The target was a serine aminopeptidase S33 domain-containing protein from Serpula lacrymans var. lacrymans, possibly a single domain of it.

Target sequence: MKTPTCYRRVDAHIPSATLGWNLSAWCYLPSDGSNASPVIIMGHGLSCTKAMQLEPFAKVFAAAGYACIVFDYRRWGNSDGTPRHCVSSKEQVEDYTSVVTYCKTSHEFNRRPIVLWGFSAAGAHCLTLAAEVTFPMSWARIF

Starting minibinder sequence: EEEFELNGAKITIIKKDGVLNIIIQKGDIYMILVFIYEPIEDEEDFVKMVSKIQKKFLKEIENQ

Structure prediction before any mutation:
Amino acid sequence: MKTPTCYRRVDAHIPSATLGWNLSAWCYLPSDGSNASPVIIMGHGLSCTKAMQLEPFAKVFAAAGYACIVFDYRRWGNSDGTPRHCVSSKEQVEDYTSVVTYCKTSHEFNRRPIVLWGFSAAGAHCLTLAAEVTFPMSWARIF
Amino acid sequence: EEEFELNGAKITIIKKDGVLNIIIQKGDIYMILVFIYEPIEDEEDFVKMVSKIQKKFLKEIENQ
């Protein structure tokens, strides 16, 4: 695919680790993307939201045929959570995990390679997840 | 551009034009980390420059 592709943006609400609190996400879904194309999970940096920092990148990637999910952490943007605008690296890493789980259980995304995308502080969250993300075997069964 | 392996992960570091891209592959997990170390002159040019590097990597994943 060398020409820009059409894509649509749809809203998603992804359950977080806090019962009753959902993450607000925008899913960019290319019309001619393949199941071999990655899905890119994008979290915002400190004191930002998905609208302020991530959408320009998501649009470029979607036009190139890659699915993107941009989300707000709990307590930020359109995501649930109080008090608002608190920073918790642990909670923000958990929010990445929630979006990864959403991708793995969604028919739209479950056959795509997952790419974690992190800008600034979100990059540190991705590194933490790299140490924790479960391989298909024994990691998922740790009690 | 630097490339190396650490603990089963392939790591590529691209430091260019005030932006640091760190690309990591470990198993079936891929990561793109973006850091800015110089002021950005033009927001549109920044997005184009960074995405160009990252699309090359995304294409490699697609071809696997």

All structures and effects on binding described here came from computational prediction, and none was measured.

The first round, I36M/E62L, was predicted to destabilize the complex relative to the starting design. On binder strand 4, methionine met target F119 as isoleucine had. On the binder helix, E62 had hydrogen-bonded to target S37 and Y66, whereas leucine could only rest against target P38. Losing these polar bonds was the likelier cost, although the mutations were not separated here.

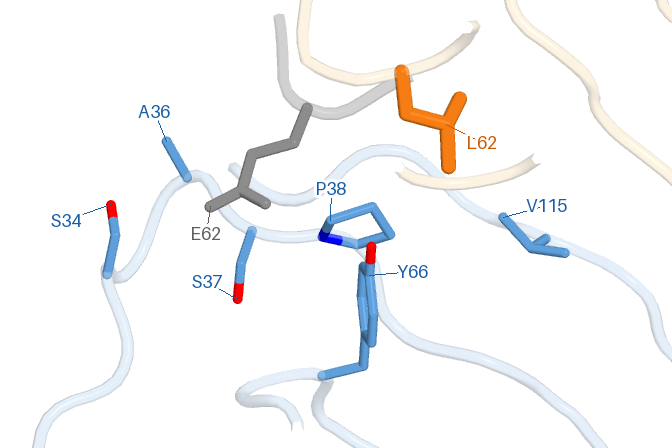
E62L near target S37, P38 and Y66, with the old side chain in gray, the new one in orange and target residues in blue. The close-ups each come from a single predicted structure, whose polar contacts are dashed; some don't hold up in repeat predictions, and the text doesn't count them.

I61A/E62L scored far below the starting design, which remained the reference. Besides giving up the same hydrogen bonds, it removed the helix isoleucine that had covered target P38 and P113, and alanine found no lasting partner. Binder S51 and L58 also lost contact with target F61, suggesting that the helix had loosened.

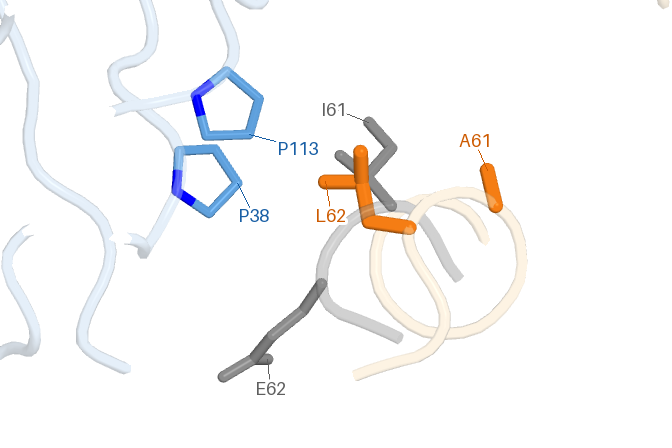
E62L and I61A beside target P38 and P113, with the old binder laid onto the new pose.

M31V, on strand 4, had essentially no predicted effect and was not kept. Methionine had reached target L116, C126 and A130, while the shorter valine touched only L116. The extra reach apparently added little in this background.

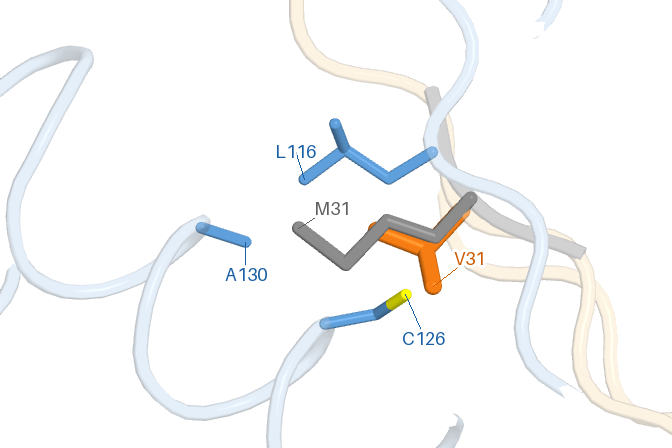
M31V with target L116, C126 and A130.

L33A/K59E was computed to be favorable and became the reference. On strand 4, alanine retained leucine's contacts with target G123 and L127 but not C126. On the helix, K59 had made a backbone hydrogen bond to target Y66, which E59 only grazed. Meanwhile, binder I22 and I24 gained target L127 and A130, and binder N7 bonded to the backbone of target T134. A smaller residue 33 may have let the binder's sheet settle against the target helix, though neither mutation was tested alone.

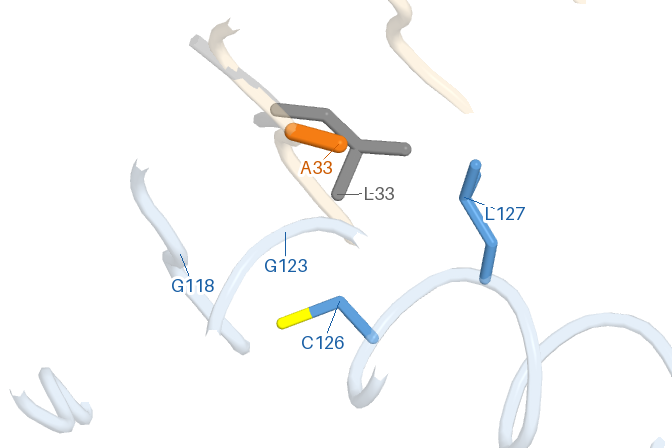
L33A among target G118, G123, C126 and L127.

L58V was predicted to destabilize the complex strongly. From the binder helix, leucine had filled a hydrophobic pocket formed by target I40, F61, Y66 and V115. Valine kept I40 and Y66 and picked up target P38, but lost F61 and V115. Hydrophobicity alone was evidently insufficient without leucine's length and shape.

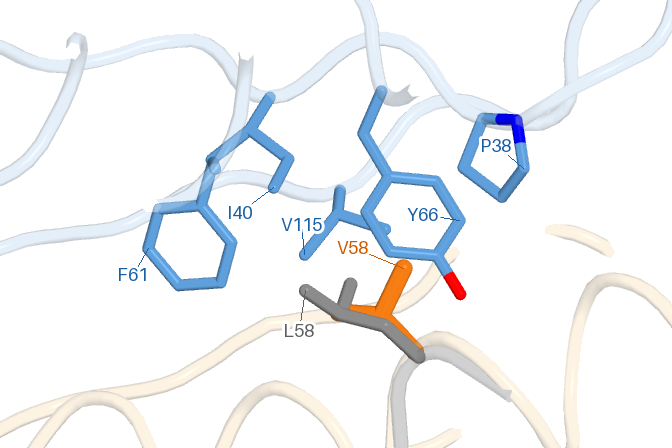
L58V with target P38, I40, F61, Y66 and V115.

I36M alone scored level with the reference and was not retained. Either nonpolar side chain lay against target F119. This tolerance pointed to E62L as the cause of the first round's loss, albeit in a slightly different background.

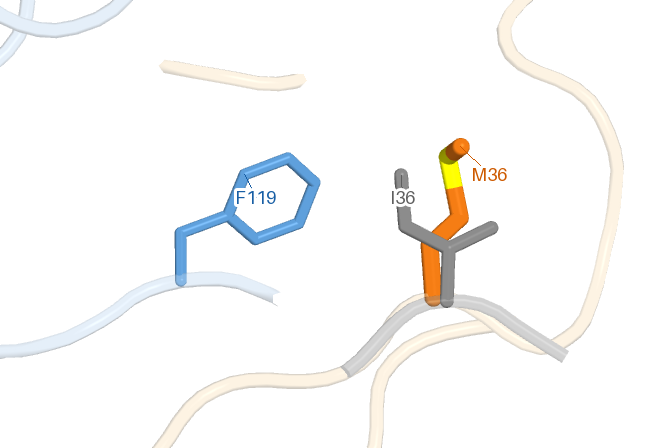
I36M beside target F119.

The predicted effect of L6K/A33L was negative. On binder strand 1, L6 had touched target F135, while the charged lysine made no persistent contact. Leucine at 33 regained target C126, but the contacts that binder N7, I22 and I24 had acquired in round four disappeared. That reversal supported the idea that bulk at 33 held the sheet away, although L6K may have contributed.

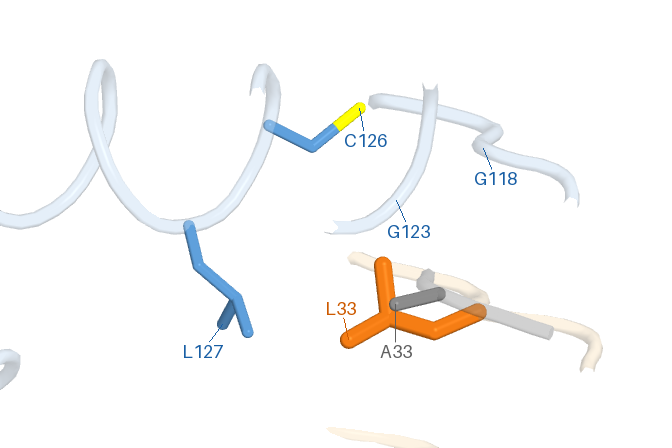
A33L among target G118, G123, C126 and L127.

K26Y/D28F scored far below the reference. K26, on strand 3, had lain against target T134 and hydrogen-bonded to its backbone, and the loop residue D28 had just brushed target I114. The variant could not be placed reliably on the target, so the contacts of the two aromatic replacements were unknown and could not explain the result.

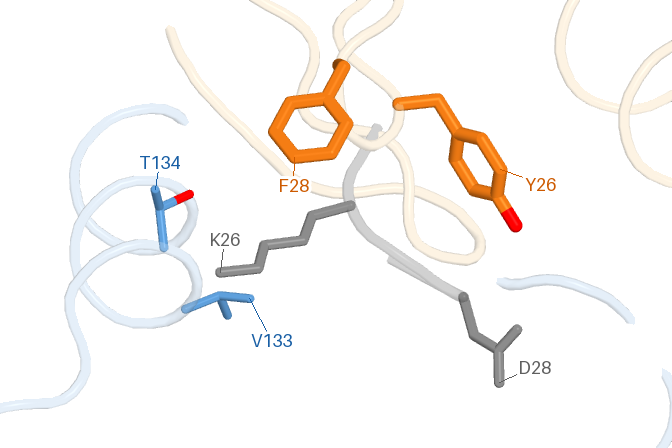
K26Y and D28F near target V133 and T134, with the variant laid onto the earlier design's pose.

I61R was computed to be unfavorable. The helix isoleucine had rested on target P113, whereas arginine formed no stable contact, and binder S51 again lost target F61. Like alanine before it, the long, charged side chain seemed a poor substitute for a compact hydrophobic group against a proline ring.

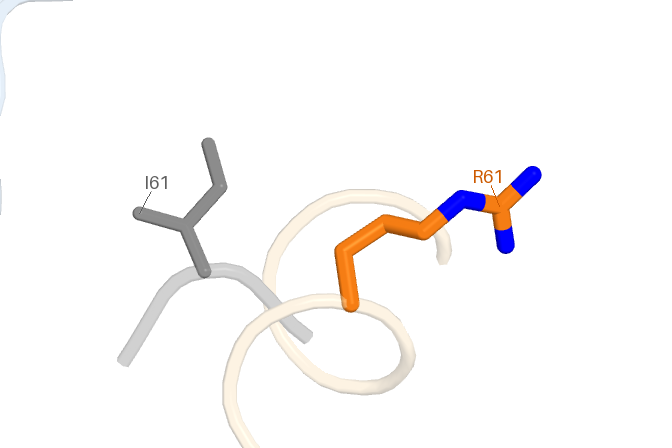
I61R with the old binder laid onto the new pose and no target residue close enough to be drawn.

Round ten returned to M31V, which was now predicted to stabilize the complex and was carried forward. Methionine in this reference had touched target L116, L129 and A130; valine touched L116 and C126, and neighboring binder Y30 gained backbone pairing with target I114. That pairing had also appeared in variants that did not improve, so it was not a sufficient explanation. Valine favors strands and may have fitted better once L33A/K59E had changed its surroundings.

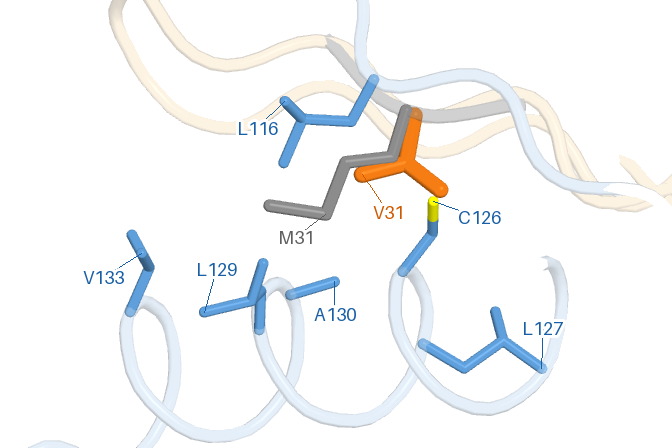
M31V with target L116, C126, L127, L129, A130 and V133.

K26R/I36P left the prediction about the same, and the reference stood. Arginine, also long and positively charged, lay along target V133 and T134 as lysine had, and proline preserved the contact with target F119. Binder L6 lost target F135 with no evident net cost.

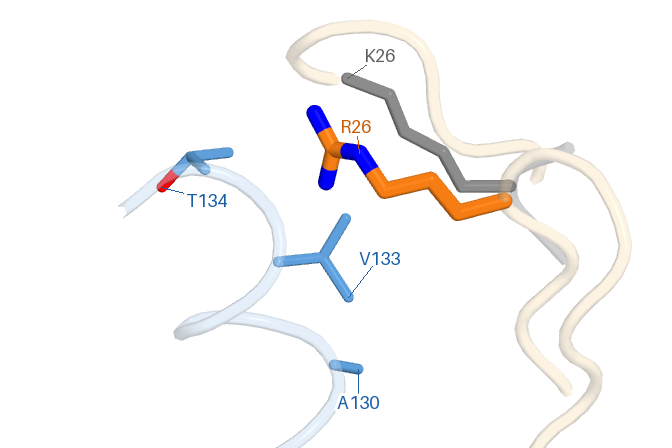
K26R beside target A130, V133 and T134.

For I36P/Q54N the predicted effect was positive, and both mutations entered the reference. Proline again met target F119. On the helix, asparagine kept glutamine's hydrogen bond to target W117 and its contact with target F61, but no longer pressed against the tryptophan. Binder L58 gained target V115, and binder E62 added packing against target Y66. The shorter amide may have let the helix sit closer. The preceding neutral result with I36P hinted at Q54N as the source of the gain without isolating it.

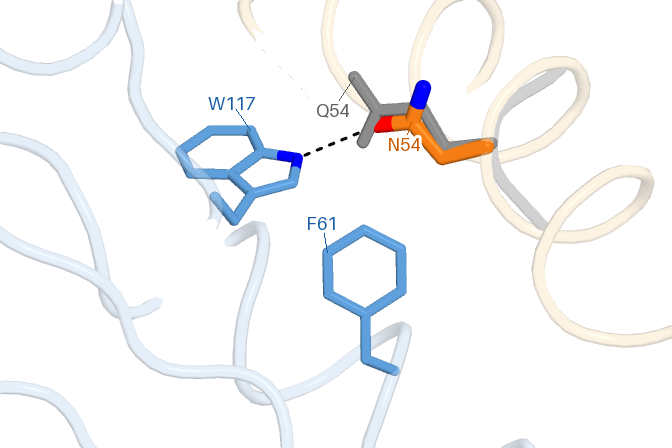
Q54N with target F61 and W117.

E59V was computed to be neutral and was not adopted. Glutamate and valine alike made only marginal contact with target Y66, suggesting that this helix side chain mattered little to the interface.

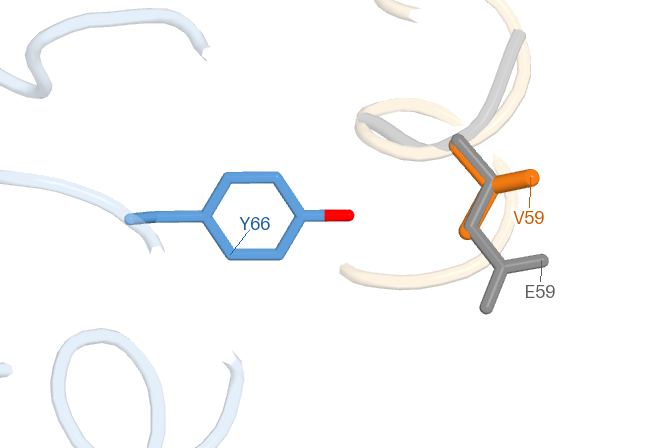
E59V near target Y66.

V47F/K55L, both on the helix, also scored on a par with the reference and was set aside. Phenylalanine added target V60 to valine's contacts with target P56 and F57, and leucine added target Y66 to lysine's contact with target F61. However, binder S51 lost target V60 and binder L6 lost target F135. The added hydrophobic surface brought no net predicted benefit.

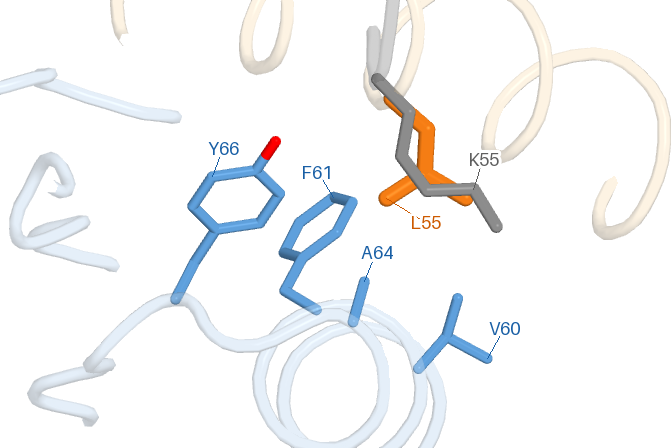
K55L with target V60, F61, A64 and Y66.

V34F/L58S was computed to be highly unfavorable. On strand 4, phenylalanine preserved valine's contacts with target W117 and F119 and its backbone bonds to target G118 and S120. The small, polar serine kept only target Y66 of leucine's pocket, and binder N54 lost its bond to W117. Emptying the pocket was the probable cause, given L58V, but a cost from V34F could not be excluded.

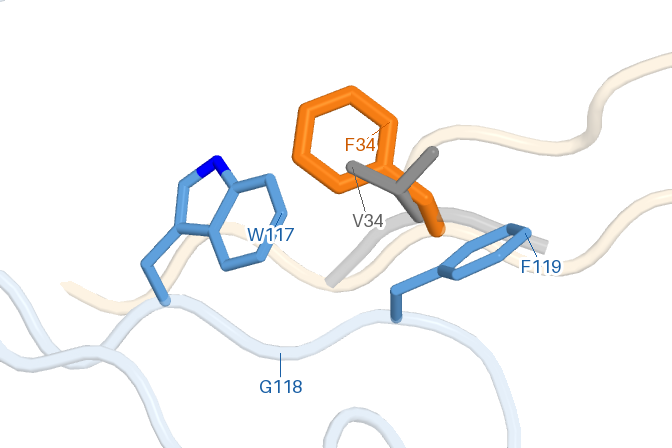
V34F with target W117, G118 and F119.

A33Y/V50F had a large negative predicted effect. Tyrosine extended alanine's contacts to target G118, S120 and A124 and hydrogen-bonded to the S120 backbone, yet binder L6 lost target F135 and binder N7 lost target T134. As with leucine, bulk at 33 appeared to displace the sheet. On the helix, F50 touched target F57 as valine had, and its share of the loss was unresolved.

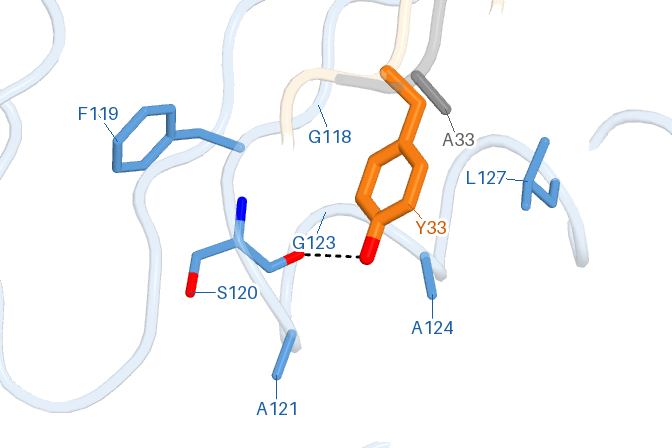
A33Y among target G118, F119, S120, A121, G123, A124 and L127.

V31L/V50Y fell far below the reference. Leucine added target A130 to valine's contacts with target L116 and C126, but binder Y30 lost its backbone pairing with target I114. Tyrosine at 50 did not hold valine's contact with target F57. Either change could have been responsible, although both aromatic substitutions at 50 had now accompanied large losses, suggesting limited room there.

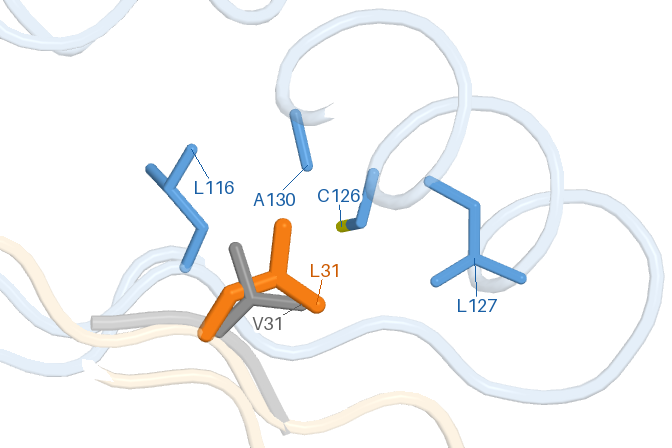
V31L with target L116, C126, L127 and A130.

L58K/E62Q was predicted to destabilize the complex severely. Lysine abandoned target I40, F61 and V115, instead lying by target G65 and Y66 and hydrogen-bonding to the backbone of target A64. Glutamine touched target S37 and P38 without reproducing glutamate's bonds to S37 and Y66. The new polar contacts apparently could not make up for the vacated pocket and the lost glutamate bonds.

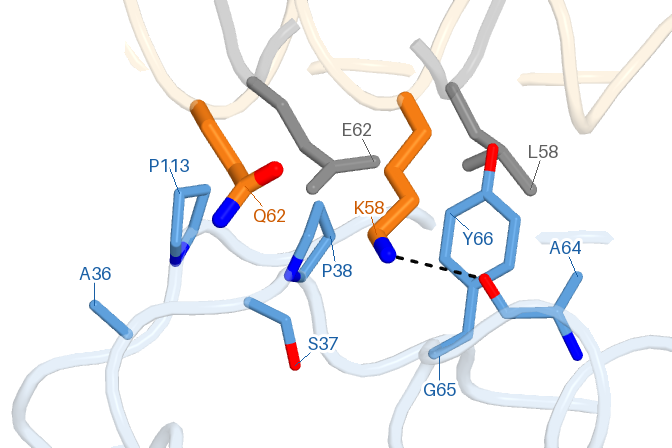
L58K and E62Q with target A36, S37, P38, A64, G65, Y66 and P113.

The predicted effect of L58E was strongly negative. Glutamate still touched target I40, F61 and Y66, losing only V115 of leucine's partners. Placing a carboxylate among these largely nonpolar groups probably carried a heavy desolvation cost.

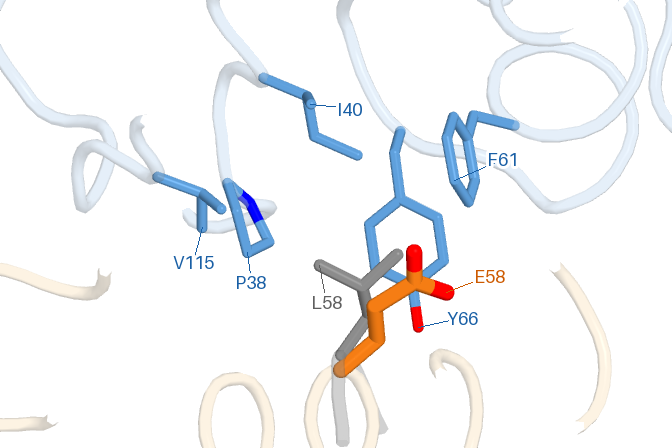
L58E with target P38, I40, F61, Y66 and V115.

The best design was therefore the reference from round twelve, carrying M31V/L33A/I36P/Q54N/K59E. It scored far above the starting design, and its interface was predicted with confidence.

Final sequence: EEEFELNGAKITIIKKDGVLNIIIQKGDIYVIAVFPYEPIEDEEDFVKMVSKINKKFLEEIENQ

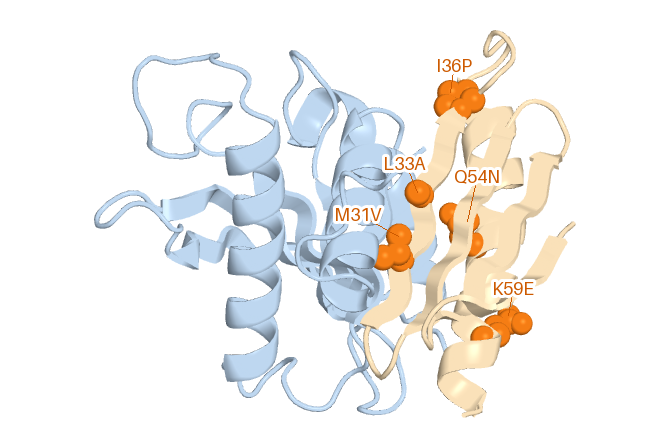
The final complex, with the target in pale blue, the binder in pale orange and side chains that differ from the start as orange spheres.

Overall, the predictions favored a binder that paired a strand, through residues 30, 32 and 34, with the backbone of the target stretch from I114 to S120, and laid a helix over the adjacent hydrophobic surface. On the strand they favored valine at 31 and alanine at 33, small residues that appeared to let binder N7, I22 and I24 reach the target between L127 and F135. Binder position 36 accepted isoleucine, methionine or proline against target F119.

On the helix, the clearest preference was for leucine at 58, in the pocket of target I40, F61, Y66 and V115; every shorter, polar or charged replacement came with a large predicted loss. The predictions also favored isoleucine at 61 against target P38 and P113, glutamate at 62 bonded to target S37 and Y66, and a short amide at 54 bonded to target W117. Binder positions 47, 55 and 59 appeared permissive. Bulk at binder position 33 and aromatics at 26, 28 or 50 were disfavored, though only paired mutations tested them, and additional contacts did not in themselves improve predicted binding.